# Substitutions in a minibinder against TsaE

The target is the bacterial tRNA threonylcarbamoyladenosine biosynthesis protein TsaE.

Target sequence: MATFISHSPAETELLGERWGRDATRGLVIALSGDLGAGKTQLVKGVARGLGVTVRVHSPTFTLVNEYGGGRLKLFHLDLYRLETAAQIHSAGIEEFLQPDGVAVIEWAERLEDGGWKMEDGKVRKVRINIISETERRIDYEDFGV

Starting binder sequence: MSEMERLQEVARELDEFIASKTEEPLLPFFKHEPAEAIVVFLKELYEEARRFVEGTGKGRLKVLREDGEYIRLRIVLN

Predicted starting complex, target first:
């Protein structure tokens, strides 16, 4: 378990950038945290660290965005719309849980509701907690080989 | 507007249409290079969705497959 205290969106993006530079094929970054905690800022950092040049958008509408052009493919998932285990299983997202690239999953706690064990693959589990208007506590732990 | 932005526009308009009919969300998948958009929703809404998208003049829906109660389609721009 590691902890990072971010004092701004820019610091959150810099953390993500470090993770993107160091990521290896098959990594899943599973993000949890309340709306507005900075999950998308972290994803923008990861994309930058991978060298993805296409603008990463807030994905509230979108289930999956696949970005190329970087060192590895980036699969950005947002599970906000998926509320039940049946919806999660029918969404057809299993291939992104062992990605041919790097997957970043917002609202990843929804996967546990669907019975997925995140520790079965190469996973960085991340929780972003709001401390104040400008500060976030980012706790993370790696699982798998 | 870029090809991806046009695909997203059609997907968003379709999402609003689907939301007017059911609480089951439309699920969009975008690939950015090359630009591709796939949508999944309840197959019972396919004919209405097809007519809606064609009625926009912006595109059409190509059926890829059916999975249980759901249908998977590619958005094809005009």
């Amino acid at each position: 378990m590691a902890t990072f205290i971010s004092h701004s969106p820019a610091e959150t993006e810099l953390l993500g950038e470090r993770w993107g530079r160091d990521a290896t094929r098959g990594l899943v970054i599973a993000l949890s945290g309340d709306l507005g905690a900075g999950k998308t800022q972290l994803v923008k950092g990861v994309a930058r660290g991978l060298g993805v040049t296409v603008r990463v958008h807030s994905p509230t509408f979108t289930l999956v965005n696949e970005y190329g052009g970087g060192r590895l493919k980036l699969f950005h998932l947002d599970l906000y719309r998926l509320e039940t285990a049946a919806q999660i299983h029918s969404a057809g997202i299993e291939e992104f849980l062992q990605p041919d690239g790097v997957a970043v999953i917002e609202w990843a706690e929804r996967l546990e509701d669907g019975g997925w064990k995140m520790e079965d693959g190469k996973v960085r589990k991340v929780r972003i907690n709001i401390i104040s208007e400008t500060e976030r506590r980012i706790d993370y732990e790696d699982f798998g080989v | 507007m870029s090809e991806m932005e046009r695909l997203q526009e059609v997907a968003r308009e379709l999402d609003e249409f689907i939301a007017s009919k059911t609480e089951e969300p439309l699920l969009p998948f975008f690939k950015h290079e090359p630009a591709e958009a796939i949508v999944v929703f309840l197959k019972e809404l396919y004919e209405e969705a097809r007519r809606f998208v064609e009625g926009t003049g912006k595109g059409r829906l190509k059926v890829l497959r059916e999975d249980g109660e759901y249908i998977r389609l590619r958005i094809v721009l005009n």

Every structure and every effect on binding described here comes from computation, not from measurement.

## The first strand and the helix

Q: Step 1 makes Phe30Met + Pro34Thr, in the binder's first strand and the following loop. How does it compare with the start?

A: The modelled interface improves, and both substitutions are kept. Met30 retains the backbone hydrogen bonds to target Val64 and Glu66 and still touches Thr62, but loses target Phe61. Binder position 34 makes no lasting contact either way, while its neighbour Glu33 gains target Gly68. These contacts do not clearly explain the gain.

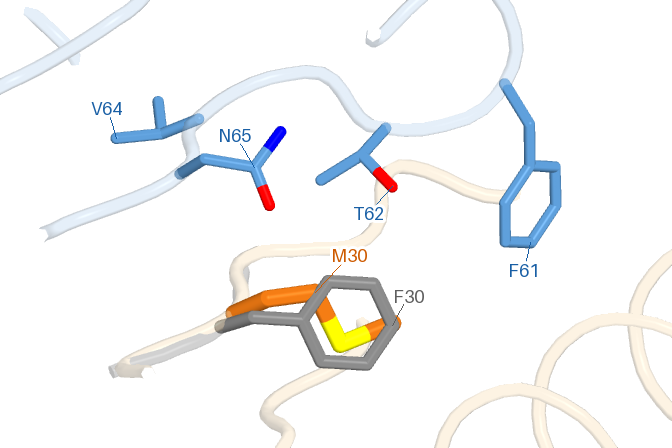
Phe30Met near target Phe61 and Thr62, with the old side chain gray, the new one orange and target residues blue. The close-ups each come from a single predicted structure, whose polar contacts are dashed; the text counts only contacts that most of the models share.

Q: Step 2 applies Gln8Glu + Met30Phe to that design, changing the first helix and restoring the strand. What happens?

A: Computed binding goes up, making this the best design so far. Gln8 had no stable partner, whereas Glu8 forms a salt bridge with target Arg55. The restored Phe30 again lies against target Phe61. Either substitution, or both, could be responsible.

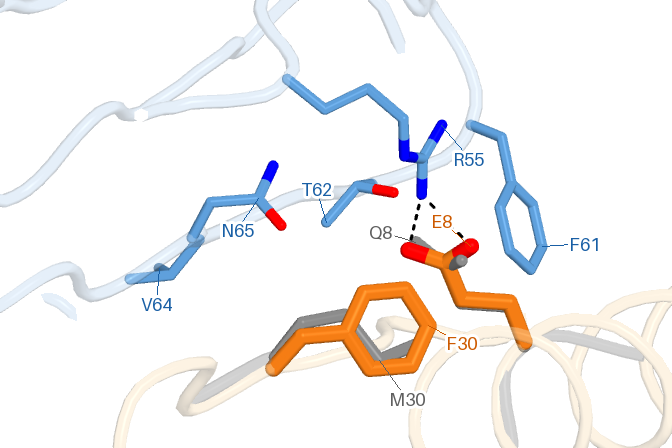
Gln8Glu + Met30Phe with target Arg55, Phe61 and Thr62.

Q: How does step 3 fare, with Glu8Trp + Glu33Thr in the helix and loop?

A: It comes out behind in the prediction and is dropped. Trp8 trades the salt bridge to target Arg55 for packing against His57, Phe61 and Thr62. Thr33 hydrogen-bonds to the backbone of target Gly68, which Glu33 simply touched. The charge pair may be worth more than the added packing, though neither substitution is tested alone.

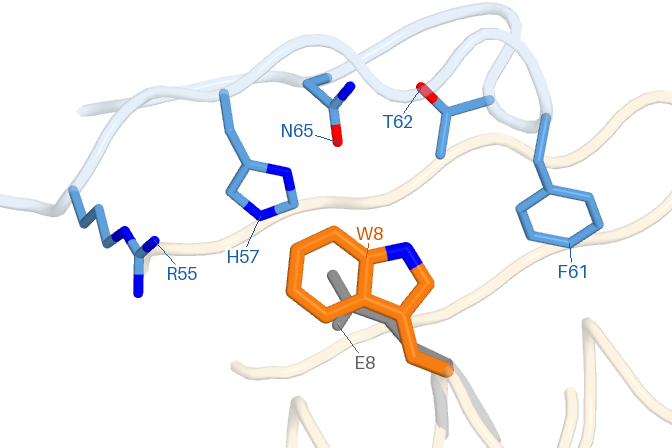
Glu8Trp among target Arg55, His57, Phe61 and Thr62.

Q: What does Leu27Phe, in the first strand, do in step 4?

A: The variant is expected to be a stronger binder and becomes the best design so far. Leu27 touched target Leu63, Leu82 and Ala91; the ring keeps both leucines and reaches Arg81 and Gln87 in place of Ala91. It plausibly fills this partly hydrophobic patch better. Hydrogen bonds also appear from binder Glu24 to target Gln87, and from binder Arg72 to the backbone of target Ala91.

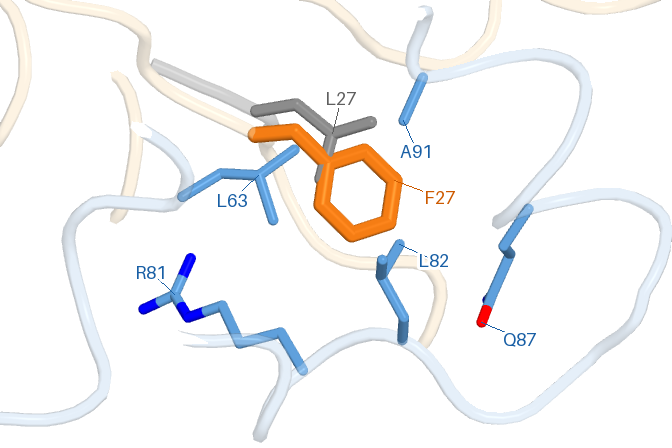
Leu27Phe with target Leu63, Arg81, Leu82, Gln87 and Ala91.

## Around target Phe61 and Arg55

Q: Step 5 puts Ala11Tyr in the helix. What follows?

A: The modelled interface deteriorates sharply, so alanine stays. Ala11 rested against target Phe61. Tyr11 hydrogen-bonds to that residue's backbone, but binder Arg12, Asp15 and Phe30 all lose their packing against it. A small side chain here probably leaves room for the target's ring to settle among them.

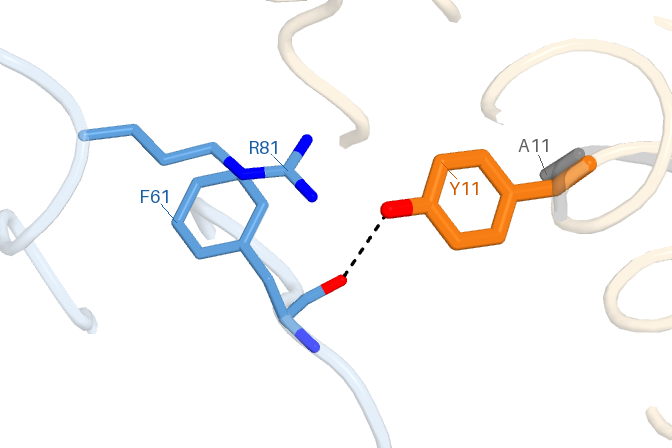
Ala11Tyr beside target Phe61 and Arg81.

Q: Step 6 shortens a helix and a loop side chain with Glu5Asp + Glu33Asn. What is the effect?

A: Computed binding goes down steeply, and neither is kept. Glu5 formed a salt bridge with target Arg55 that Asp5 lacks, perhaps for want of reach. Asn33 stays against target Gly68 and adds a hydrogen bond to its backbone. Binder Pro25 and Phe27 also lose target Arg81, so the cause may be shared.

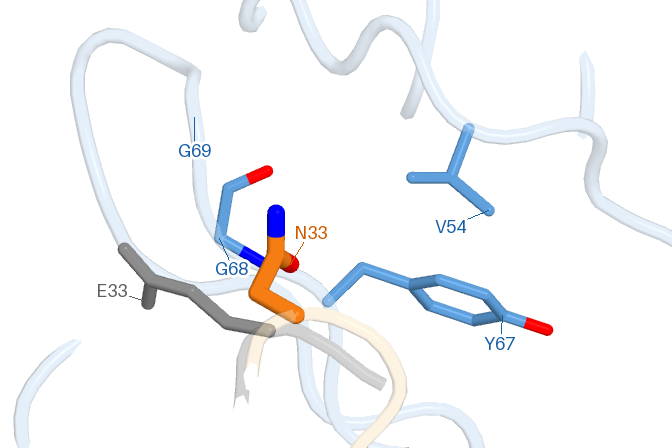
Glu33Asn near target Tyr67, Gly68 and Gly69.

Q: How does the design respond to Asp15Pro, in the helix, in step 7?

A: It falls far behind in the prediction, and Asp15 stays. The aspartate touched target Phe61 and paired with the charge of Arg81. The variant cannot be placed reliably, so its contacts are unknown. Proline removes the charge and tends to disrupt helices; either could matter.

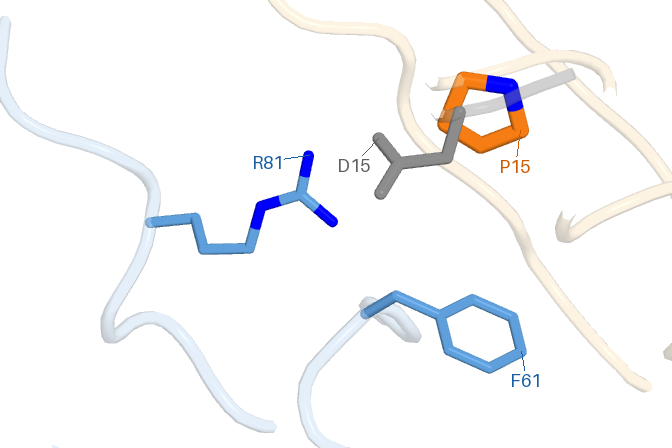
Asp15Pro with target Phe61 and Arg81.

Q: And Met4Trp, near the start of the helix, in step 8?

A: A weaker binder is expected, so it is set aside. Met4 only grazed target Arg55, while Trp4 lies against both Arg55 and His57. The added contact leaves the decline unexplained.

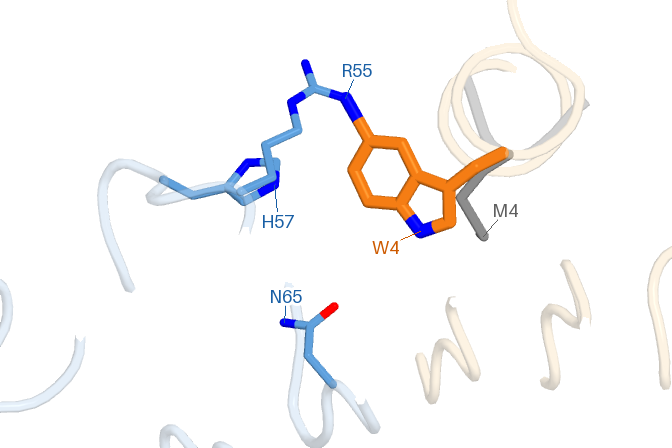
Met4Trp near target Arg55 and His57.

## The fourth strand and the loops

Q: Step 9 makes Tyr70Asn in the binder's fourth strand. What results?

A: Computed binding drops a long way, and tyrosine is retained. Packing against target Ser90 gives way to a hydrogen bond with its backbone, and the binder shifts. Binder Glu24 loses target Gln87, while binder Pro25 and Leu26 lose target Arg81. The ring may help hold the orientation that this loop needs.

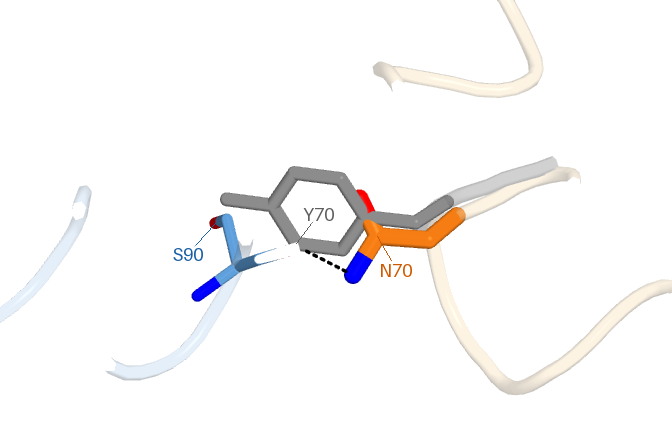
Tyr70Asn at target Ser90, with the old binder superimposed on the new pose.

Q: Step 10 changes the loops flanking the first strand with Glu24Asp + Glu33Leu. How does it do?

A: It comes out far behind in the prediction and is discarded. Glu24 hydrogen-bonded to target Gln87, and Glu33 touched target Gly68. With no dependable model of the new complex, the loss cannot be traced to either substitution.

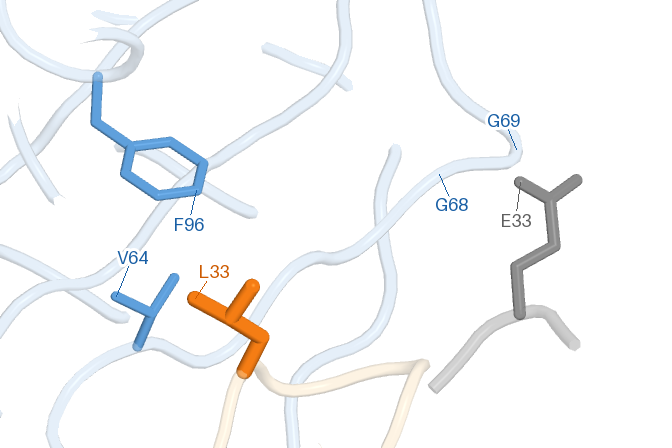
Glu33Leu near target Gly68 and Gly69, with the variant overlaid on the earlier design's pose.

Q: What comes of Arg72Trp, in the fourth strand, in step 11?

A: The modelled interface deteriorates, so arginine remains. Trp72 rests against target Ala91 but gives up the hydrogen bond to its backbone. This spot seems to suit a flexible hydrogen-bond donor better than a bulky ring.

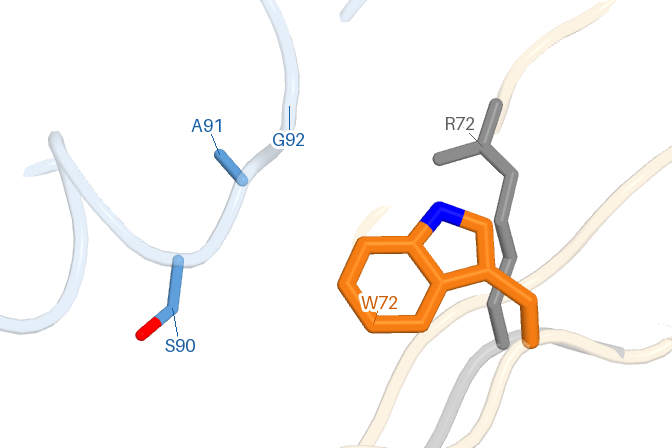
Arg72Trp beside target Ser90, Ala91 and Gly92.

Q: Step 12 introduces His32Leu, just after the first strand. What changes?

A: A much weaker binder is expected, and histidine stays. Leucine preserves the packing against target Asn65 and Tyr67 and the backbone pairing with Glu66, but cannot hydrogen-bond to Asn65. Binder residues 24 to 26 also lose their earlier links to target Gln87 and Arg81, although binder Pro25 gains Gln87 and binder Tyr70 hydrogen-bonds to target Ser90. Histidine's polar contact may help align the wider interface.

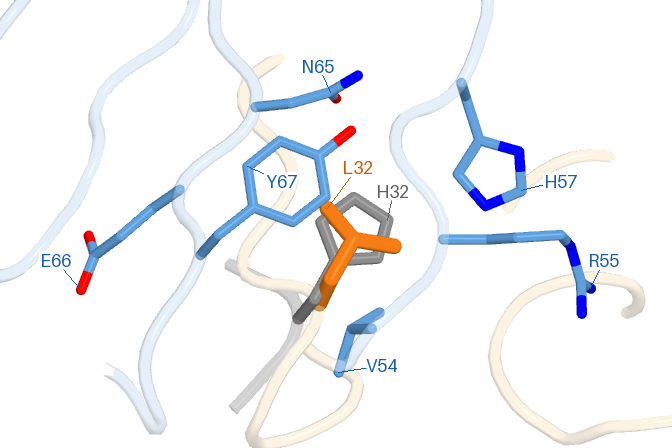
His32Leu with target Asn65, Glu66 and Tyr67.

## The first strand and its surroundings

Q: Step 13 combines Phe29Gln + Tyr70Asn, in the first and fourth strands. Where does it land?

A: Far behind in the prediction, so neither is adopted. Phe29 lay against hydrophobic target Leu63, Val64 and Phe96, and Tyr70 against target Ser90. The variant's placement is uncertain. Polar glutamine seems a poor match for that patch, but Tyr70Asn alone already caused a large decline.

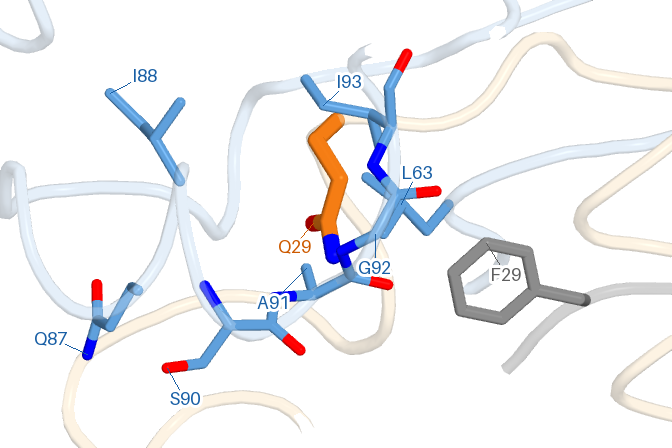
Phe29Gln near target Leu63, Ala91 and Ile93, with the variant overlaid on the earlier design's pose.

Q: What about Phe30Val + Lys31Arg, neighbours in the first strand, in step 14?

A: Computed binding goes down markedly, and the pair is dropped. Val30 keeps the backbone pairing and target Thr62 but loses Phe61. Arg31 adds a salt bridge to target Glu66, while binder Leu26 loses its hydrogen bond to target Arg81. Losing Phe61 may contribute, yet Met30 also lost it in a design that improved.

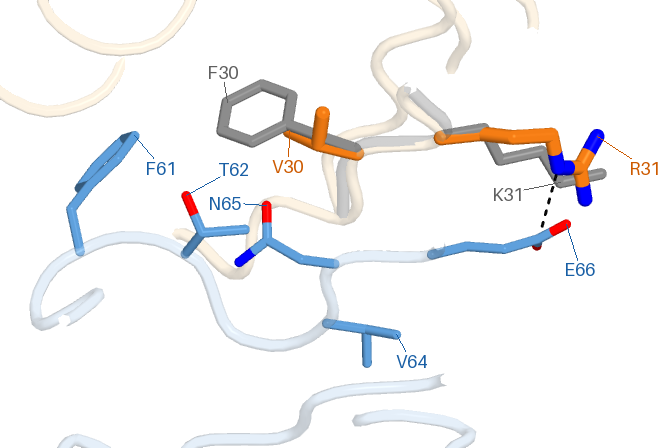
Phe30Val + Lys31Arg with target Phe61, Thr62 and Glu66.

Q: Step 15 places Met4Asp + Glu8Asp in the helix. How does it compare?

A: The modelled interface deteriorates greatly, leaving the best design so far unchanged. Asp4 lacks methionine's light touch on target Arg55, and Asp8 loses the salt bridge, merely brushing target Phe61. Binder Pro25 also leaves target Arg81. As at position 5, negative charge may need glutamate's length.

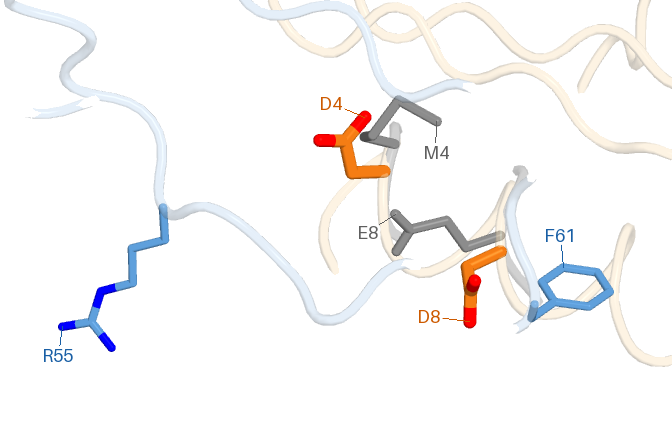
Met4Asp + Glu8Asp with target Arg55 and Phe61.

Q: Step 16 pairs helix and loop substitutions, Glu8Tyr + His32Leu. What is the outcome?

A: The variant is expected to be a far weaker binder and is not kept. Tyr8 exchanges the bridge to target Arg55 for contact with Phe61. Leu32 adds target Val54 but again lacks the hydrogen bond to Asn65. His32Leu was very costly alone, so tyrosine's share is unclear.

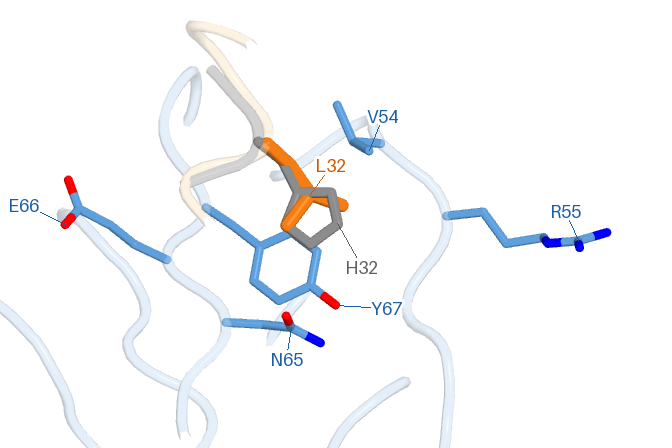
His32Leu among target Val54, Asn65 and Tyr67.

Q: How does Arg12Phe + Phe30Asn, in the helix and first strand, fare in step 17?

A: Computed binding falls heavily, and both are discarded. Phe12 touches target Phe61 as arginine did. Asn30 keeps the backbone pairing but loses target Phe61 and Thr62, suggesting that side-chain packing matters here too. Binder Glu24 also loses target Gln87, and binder Leu26 and Phe27 lose target Arg81. Neither substitution is isolated.

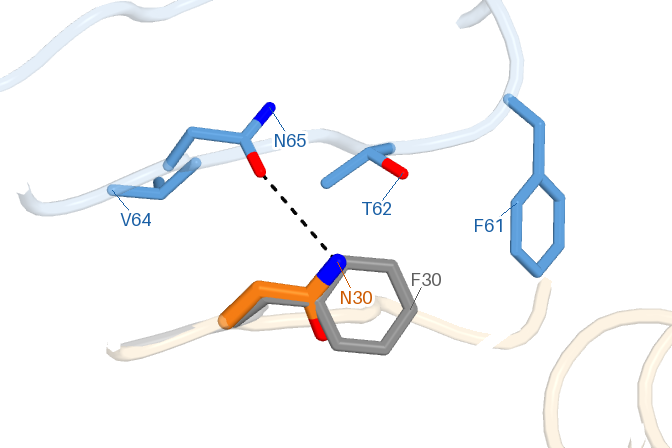
Phe30Asn with target Phe61, Thr62 and Val64.

Q: Step 18 makes Leu26Phe, in the loop before the first strand. What does it do?

A: It comes out far behind in the prediction, so leucine stays. The backbone of Leu26 hydrogen-bonded to target Arg81, which Phe26 only skims. Binder Pro25 moves from target Arg81 to Gln87, while binder Phe27 loses Arg81 and binder Glu24 loses Gln87. The bulkier ring probably rearranges the loop.

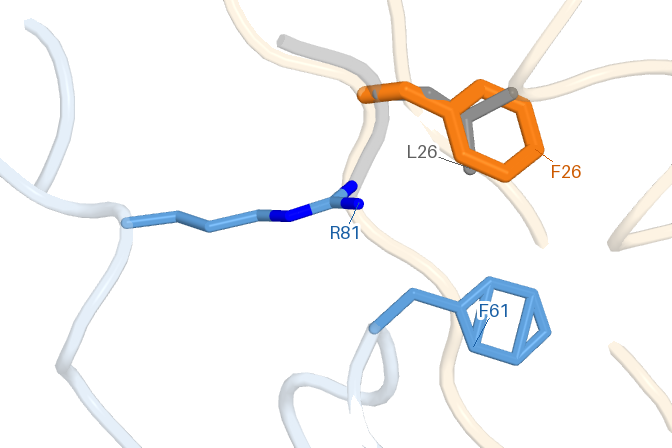
Leu26Phe near target Phe61 and Arg81.

## The whole interface

The best design overall comes from step 4. It carries Gln8Glu + Leu27Phe + Pro34Thr, has a confidently modelled interface, and is expected to be a much stronger binder than the start.

Final binder sequence: MSEMERLEEVARELDEFIASKTEEPLFPFFKHETAEAIVVFLKELYEEARRFVEGTGKGRLKVLREDGEYIRLRIVLN

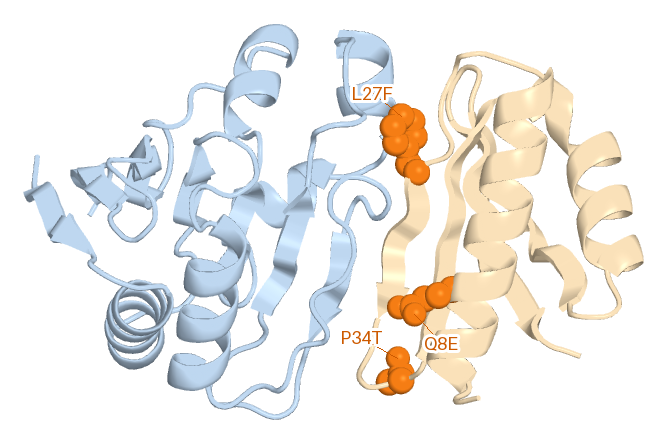
The final complex, with the target pale blue, the binder pale orange and side chains that differ from the start as orange spheres.

The predictions favor a binder whose residues 28 to 32 pair backbone to backbone with target Leu63, Val64 and Glu66. Phenylalanines at binder positions 27, 29 and 30 cover the nearby hydrophobic surface, with the clearest evidence at 27, and binder His32 adds a hydrogen bond to target Asn65.

On the binder's helix, they favor a small residue at 11 beside target Phe61, aspartate at 15 for target Arg81 and, judging from paired substitutions, glutamates at 5 and 8 for target Arg55. On the fourth strand, tyrosine at 70 and arginine at 72 suit target Ser90 and Ala91.

They disfavor proline at binder position 15, shortened acidic side chains, and large rings at 4, 11, 26 or 72. Many large declines also disturb the hold of binder residues 24 to 27 on target Arg81 and Gln87, so a new contact is best weighed against those lost elsewhere.